Scientist: The target is a GIY-YIG domain-containing protein from Opitutae: MYFVYILVCAVTGRSYVGHTDHLIRRYRLHCEGGTRTTREKLLQPYVAHWELFPSRAAAMHRERYFKAGSGHRVRQDIVAASRHAFGPLG

The starting nanobody, numbered sequentially along its chain, is: QVQLVESGGGLVQAGGSLRLSCAASGFTSIIKQMGWYRQAPGKEREFVAAIIVVDDGPYYADSVKGRFTISRDNAKNTVYLQMNSLKPEDTAVYYCAVAAPRPGDPVLPEFYWGQGTQVTVSS

Predicted starting complex, target first:
Amino acid sequence: MYFVYILVCAVTGRSYVGHTDHLIRRYRLHCEGGTRTTREKLLQPYVAHWELFPSRAAAMHRERYFKAGSGHRVRQDIVAASRHAFGPLG
Amino acid sequence: QVQLVESGGGLVQAGGSLRLSCAASGFTSIIKQMGWYRQAPGKEREFVAAIIVVDDGPYYADSVKGRFTISRDNAKNTVYLQMNSLKPEDTAVYYCAVAAPRPGDPVLPEFYWGQGTQVTVSS
Repeated sequence: MYFVYILVCAVTGRSYVGHTDHLIRRYRLHCEGGTRTTREKLLQPYVAHWELFPSRAAAMHRERYFKAGSGHRVRQDIVAASRHAFGPLG
Repeated sequence: QVQLVESGGGLVQAGGSLRLSCAASGFTSIIKQMGWYRQAPGKEREFVAAIIVVDDGPYYADSVKGRFTISRDNAKNTVYLQMNSLKPEDTAVYYCAVAAPRPGDPVLPEFYWGQGTQVTVSS
């Protein structure tokens, strides 16, 4: 099984889309600054969303959808809902 | 007490159609995905179709594209599989599958499975 996931910076609301076969391990790597994107753009990320797929190819296809213009509105709605659920940021 | 109740299986001639349904109840977490897997005797369970709840995006195995259609009724937490142009190789037990966060952990997925419904396609 493969995850497609969306991380959000709790402070800025910036988001990152990725895929992995192990969500918790990949999330921990992002939190530790082990990816270029989280070192540069997503300090203190949280997992706003995940989906599961039976193959890496399907997960990669869905990842491209969220990164492209066709999936941008769905991604933005997910991010906005996640920020509402976590409440105001201090 | 999560429950998945399947119906609609049976015996049908090749080229025929069946409609499976699966009603989900007892979930305390928001359901993320609903779908169908199948298992023929002596074979591994394989993915058939799923619908992603956030945007109702359907996803199909290559072997069923163009013949099967997945849909859901959000008000009833029910997923459907319309199976057209059935072939003998579609013969299997079909399992409803639901993915949702494990209670108390929003990032840890849990799969829930129905008891299965037999689909038999005769040549």

All structures and outcomes here are computed predictions, untested by experiment.

The binder's Gln33, in CDR1, lies against the target's Glu51 and Leu52 and hydrogen-bonds to the Leu52 backbone. If the starting design, our template, acquires Q33V, which way does binding move?

Colleague: Sharply downward, most likely. The variant has no reliable placement on the target. Valine's short side chain cannot make that hydrogen bond, which may be the reason.

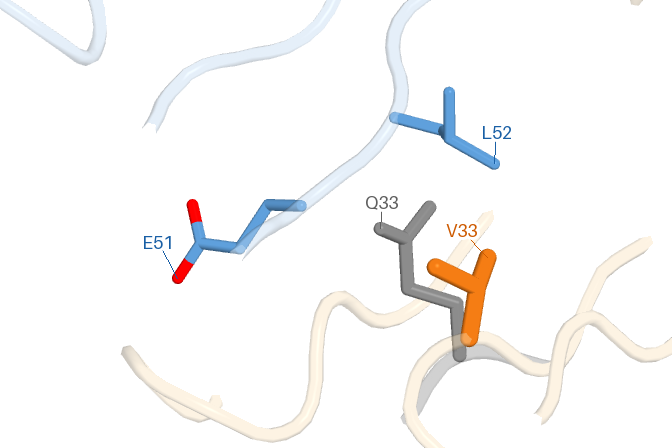
Q33V overlaid on the template's pose near target Glu51 and Leu52, with the old side chain gray, the new one orange and target residues blue. Throughout, dashed lines are the polar contacts of just the one model drawn; the text goes by what most predictions agree on, which may be fewer bonds.

Scientist: In CDR3, the backbone of Pro106 hydrogen-bonds to the target's Trp50. Is P106G favourable or unfavourable for binding?

Colleague: Unfavourable, by prediction, and the binding position becomes uncertain. Glycine is far more flexible than proline, so the loop may no longer hold its backbone ready for Trp50.

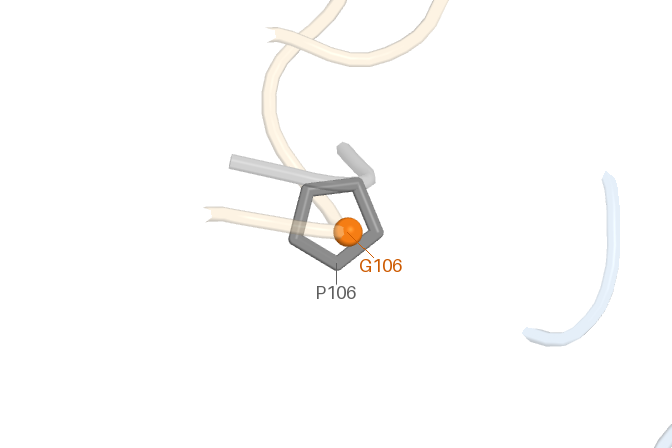
P106G, with no target residue near enough to draw.

Scientist: Phe111, also in CDR3, rests against the target's Met1 and Leu52. What would you expect F111Y to do to binding strength, if anything?

Colleague: Probably nothing. Tyrosine touches the same residues, so the ring seems to do the work with little help from the hydroxyl. The template keeps Phe111.

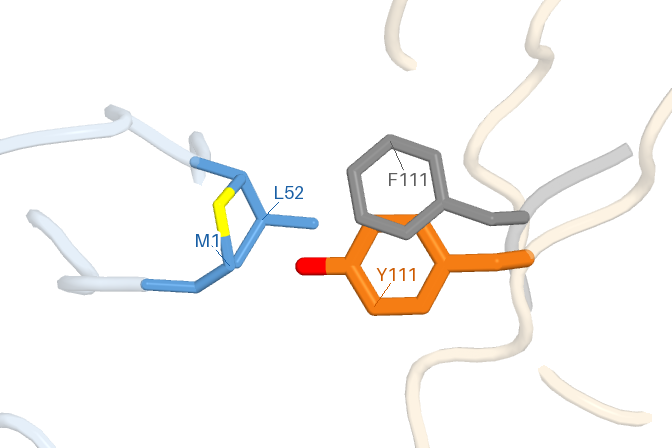
F111Y beside target Met1 and Leu52.

Scientist: Asp55 in CDR2 forms a salt bridge with the target's Arg62, hydrogen-bonds to Tyr65 and touches Val74. Suppose the template takes D55E: where does binding go?

Colleague: Far down, in the prediction, with no dependable bound arrangement. The charge is unchanged, so I suspect the extra methylene carries the carboxylate out of line with its partners.

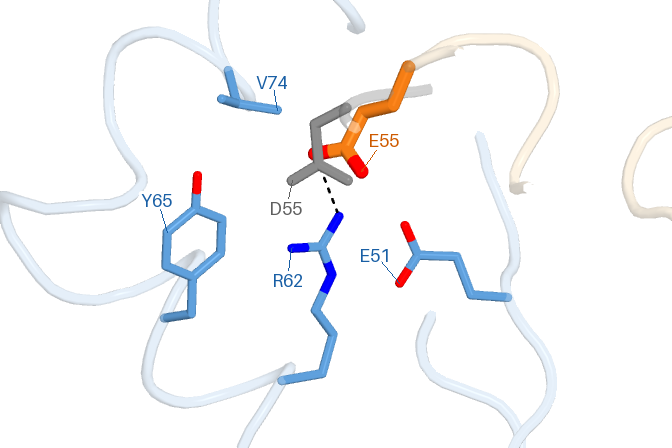
D55E among target Glu51, Arg62, Tyr65 and Val74.

Scientist: The binder's Ile52, in CDR2, contacts the target's Glu51, Phe53 and Arg62. Tell me whether I52Y is favourable.

Colleague: It is predicted to be strongly unfavourable, and its contacts cannot be trusted. Tyrosine's hydroxyl-tipped ring may reach too far here, or bury a polar group without a partner.

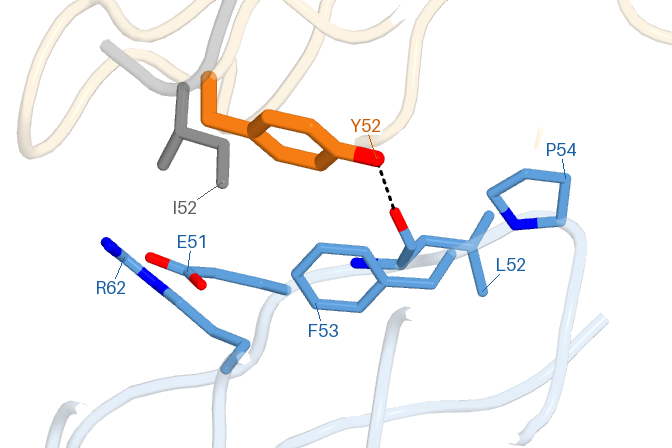
I52Y with target Glu51, Leu52, Phe53, Pro54 and Arg62.

Scientist: Ala99 in CDR3 only grazes the target's Leu52. What do you expect from A99S?

Colleague: Probably weaker binding. Serine brushes the target's Trp50 and Leu52 without gaining a hydrogen bond to either. Its hydroxyl may give up water beside these greasy side chains for little return.

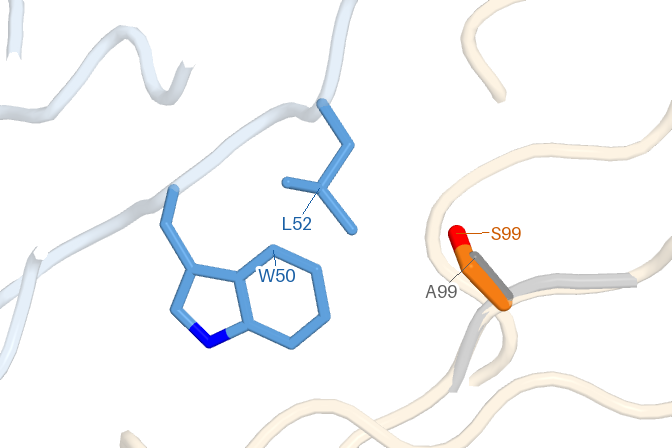
A99S near target Trp50 and Leu52.

Scientist: Back to the binder's Gln33, which touches the target's Glu51 and bonds to the Leu52 backbone. Which direction would Q33R take binding?

Colleague: Steeply downward, most likely, and no convincing complex emerges. Arginine can donate hydrogen bonds, but it is probably too long to reach that backbone the way glutamine does.

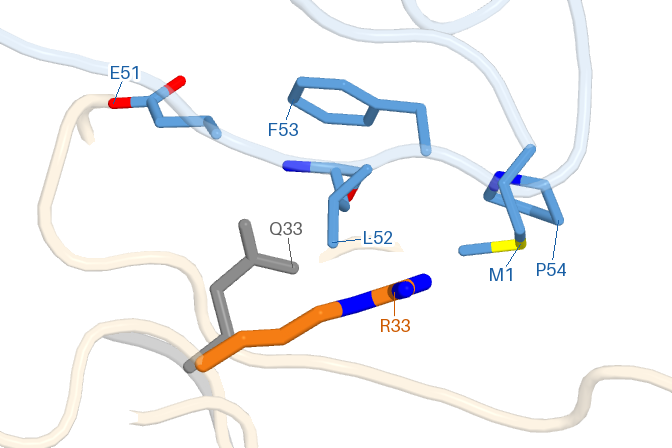
Q33R overlaid on the template's pose, with target Met1 and Glu51 through Pro54.

Scientist: Leu108 in CDR3 leans on the target's Ile24. Is L108I favourable or unfavourable?

Colleague: Favourable, as modelled, so Ile108 enters the template. It still leans on Ile24, and the contacts alone do not explain the gain. Branching closer to the backbone might steady the loop.

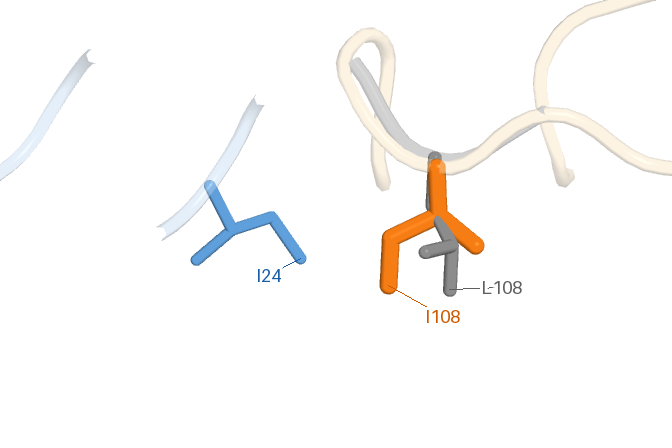
L108I next to target Ile24.

Scientist: Its neighbour Val107 sits against the target's Val47. What would V107P do to binding strength?

Colleague: It is expected to weaken it greatly, leaving no clear docking position. Proline removes a backbone NH and, directly after the binder's Pro106, may force the loop into an unsuitable shape.

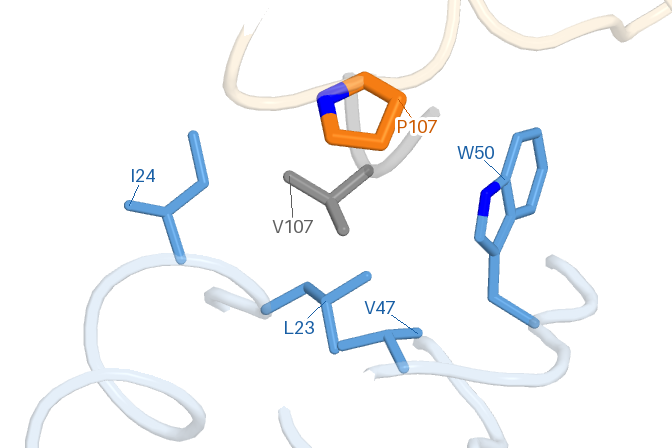
V107P overlaid on the template's pose, with target Leu23, Ile24, Val47 and Trp50.

Scientist: Imagine the template acquires Q33W, replacing the glutamine that meets the target's Glu51 and Leu52. Which way does binding move?

Colleague: A long way down, by prediction, with the placement unresolved. The indole may simply be too bulky. Since valine and arginine also fare badly, the site seems to need glutamine's particular reach and amide group.

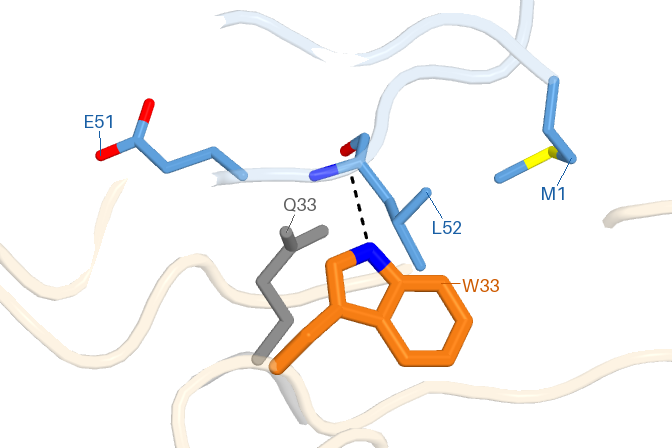
Q33W with target Met1, Glu51 and Leu52.

Scientist: Ala100 in CDR3 makes only glancing contact with the target's Trp50. Would you call A100K favourable or unfavourable?

Colleague: Favourable in the prediction, and Lys100 joins Ile108 in the template. Lysine also just skims Trp50, while the binder's Phe111 loses its contact with the target's Met1. Nothing in those contacts accounts for the improvement.

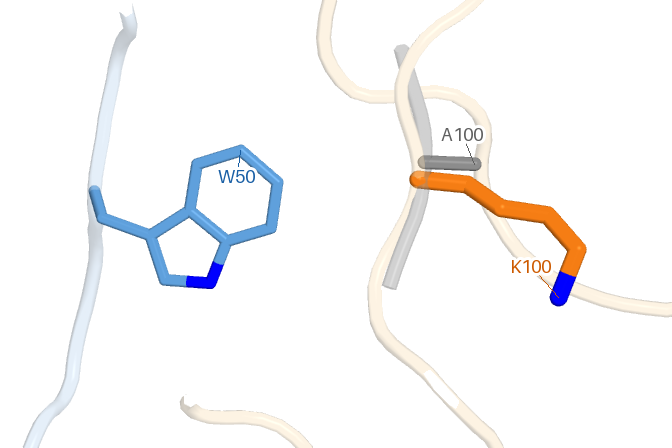
A100K near target Trp50.

Scientist: Next door, Pro101 presses against the target's Trp50. What effect, if any, do you expect from P101K?

Colleague: Probably much weaker binding. Lysine hardly reaches Trp50. The edit likely costs both a compact ring against the indole and proline's restraint on the loop.

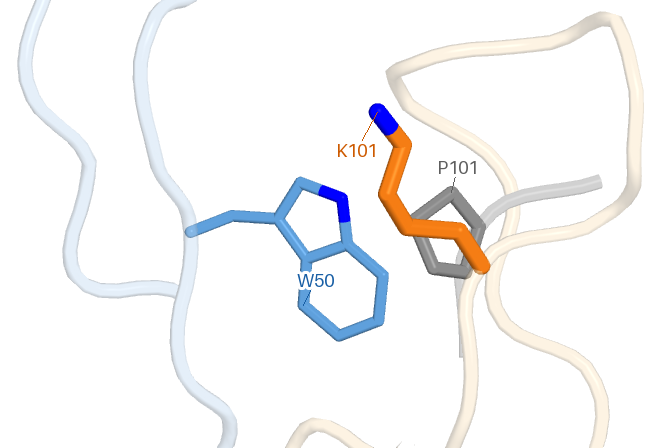
P101K beside target Trp50.

Scientist: Suppose the binder's Val107, which contacts the target's Val47, undergoes V107Y. Where does binding head?

Colleague: Sharply downward, most likely, with no credible bound structure. Tyrosine may overfill the space. Together with the proline variant, this suggests a need for a compact hydrophobic side chain on an ordinary backbone.

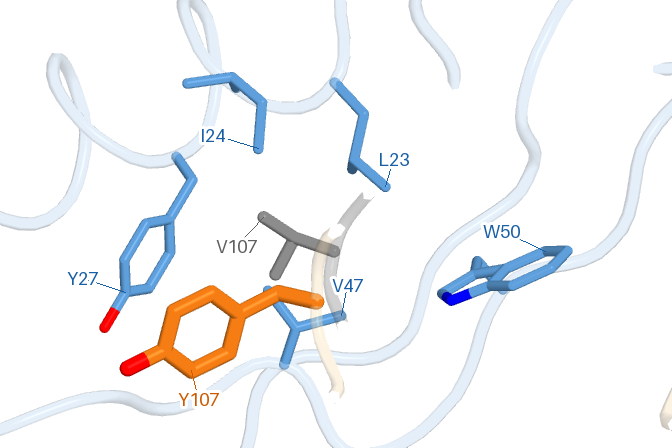
V107Y among target Leu23, Ile24, Tyr27, Val47 and Trp50.

Scientist: The template still has Pro101 against the target's Trp50. Say whether P101S is favourable for binding.

Colleague: Unfavourable, as computed, though less so than lysine. Serine hydrogen-bonds to Trp50, but the binder's Lys32 loses a hydrogen bond to the target's His49, and its Pro109 comes away from the target's Leu52. Proline may support the surrounding interface in a way that a new bond cannot replace.

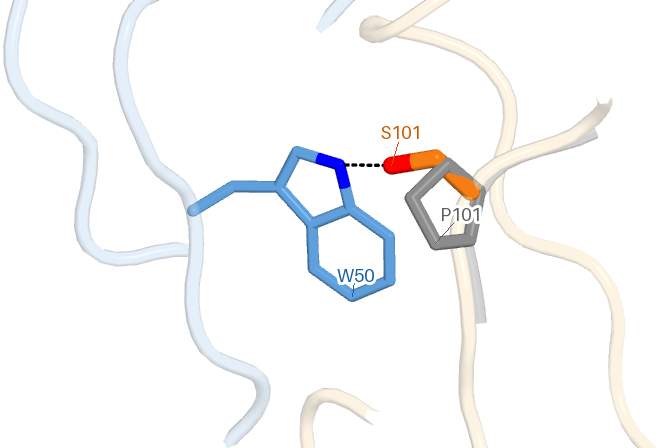
P101S beside target Trp50.

Scientist: The binder's Ala99 scarcely meets the target's Leu52. What should A99H do to binding strength?

Colleague: Probably weaken it, even though histidine makes fuller contact with Leu52. Both serine and histidine are larger and more polar than alanine, so a small nonpolar residue may suit this spot best.

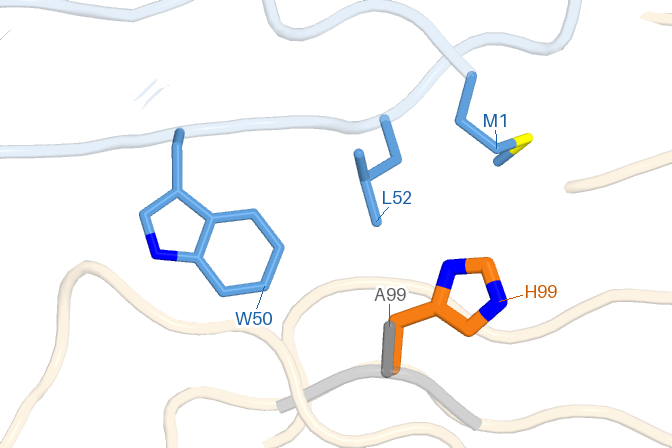
A99H with target Met1, Trp50 and Leu52.

Scientist: Lys32 in CDR1 hydrogen-bonds to the target's His49 and lies along Trp50. If the template acquires K32Y, which way does binding go?

Colleague: Upward, most likely, and the template adopts Tyr32. It hydrogen-bonds to the target's Ala48 backbone and rests against His49 and Trp50. Elsewhere, binder Val107 gains contact with target Tyr27, while binder Gln33, Ile52 and Pro101 lose their packing against target Glu51, Arg62 and Trp50, respectively. An aromatic ring anchored by its hydroxyl plausibly outweighs those losses.

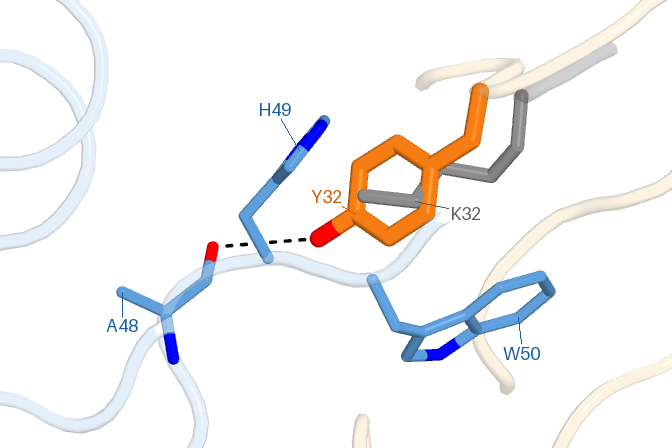
K32Y with target Ala48, His49 and Trp50.

Scientist: With that tyrosine spanning the target's Ala48, His49 and Trp50, is Y32S favourable or unfavourable?

Colleague: Unfavourable, by prediction, so Tyr32 stays. Serine touches Trp50 and bonds to its backbone, and the binder's Pro101 regains Trp50 too. But the Ala48 bond and His49 contact disappear, which suggests that tyrosine's reach and broad face matter.

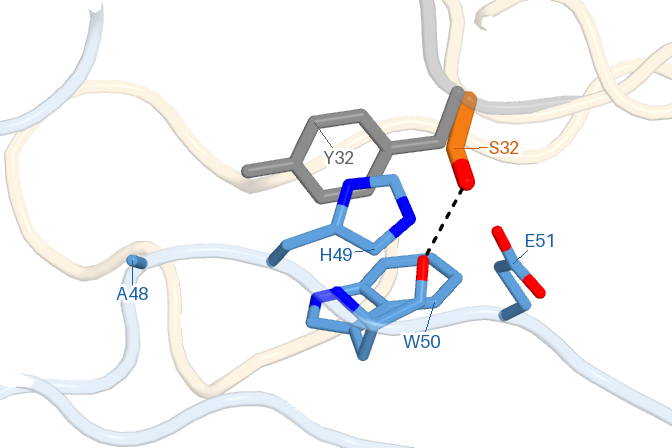
Y32S with target Ala48, His49, Trp50 and Glu51.

Scientist: The binder's Pro106 still makes its backbone hydrogen bond to the target's Trp50. What would you expect of P106W?

Colleague: Probably a large loss of binding, with no trustworthy fit to inspect. Both tiny glycine and bulky tryptophan do worse here, pointing to proline's backbone constraint as the likely requirement.

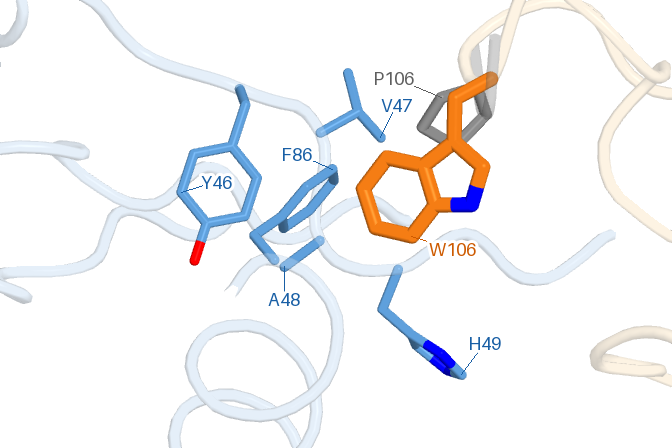
P106W near target Tyr46, Val47, Ala48, His49 and Phe86.

Scientist: The binder's Ile52 now rests only on the target's Glu51. Were the template to acquire I52F, which direction would binding move?

Colleague: Upward, most likely, and Phe52 is carried forward. It keeps the Glu51 contact and adds the target's Phe53, a plausible aromatic partner. The contrast with I52Y may come from tyrosine's hydroxyl, but that variant has an earlier template, so the comparison does not isolate it.

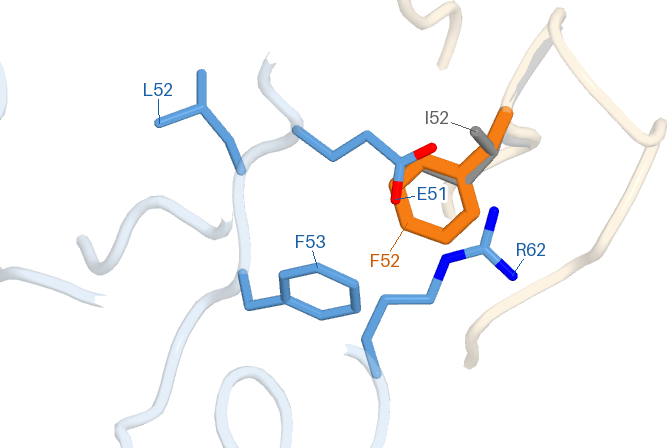
I52F with target Glu51, Leu52, Phe53 and Arg62.

Scientist: Which design comes out best overall?

Colleague: The one combining L108I, A100K, K32Y and I52F. It is predicted to be far better than the start, with a confidently modelled interface: QVQLVESGGGLVQAGGSLRLSCAASGFTSIIYQMGWYRQAPGKEREFVAAIFVVDDGPYYADSVKGRFTISRDNAKNTVYLQMNSLKPEDTAVYYCAVAKPRPGDPVIPEFYWGQGTQVTVSS

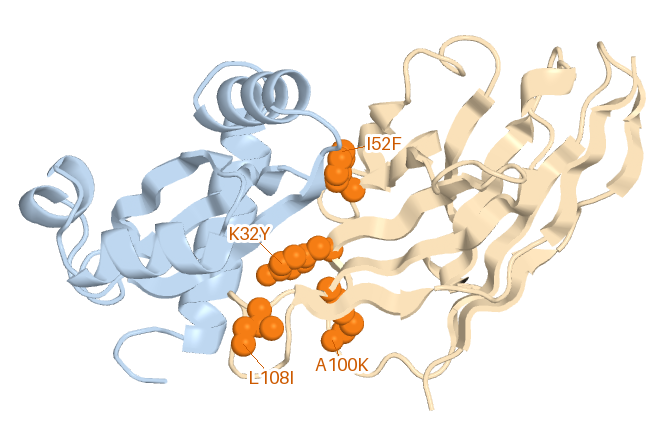
The whole final complex, with the target pale blue, the binder pale orange and side chains that differ from the start as orange spheres.

Scientist: So what does this target want from a binder?

Colleague: The predictions favour hydrogen bonds along the target's strand from Val47 to Phe53, surrounded by hydrophobic packing. The binder's Tyr32 and Gln33 bond to the backbone at target Ala48 and Leu52, while the backbone of its Pro106 bonds to Trp50. Off the strand, the binder's short, acidic Asp55 engages target Arg62 and Tyr65.

For packing, they favour phenylalanine at binder position 52 against target Phe53, and compact valine at 107 among target Leu23, Ile24, Tyr27 and Val47. Either phenylalanine or tyrosine serves at 111. The binder's Phe47, Val54, Tyr59 and Pro109 add contacts, though no variant tests them. Ile108 and Lys100 are preferred for unclear reasons, as neither is a main contact in the final complex.

The predictions argue against replacing the binder's Gln33, Pro101 or Pro106, lengthening Asp55, or shrinking Tyr32 to serine. They also disfavour polar residues at 99, proline or tyrosine at 107 and, at least in the starting design, tyrosine at 52. An added hydrogen bond or closer contact appears to help only when it suits the surrounding fit.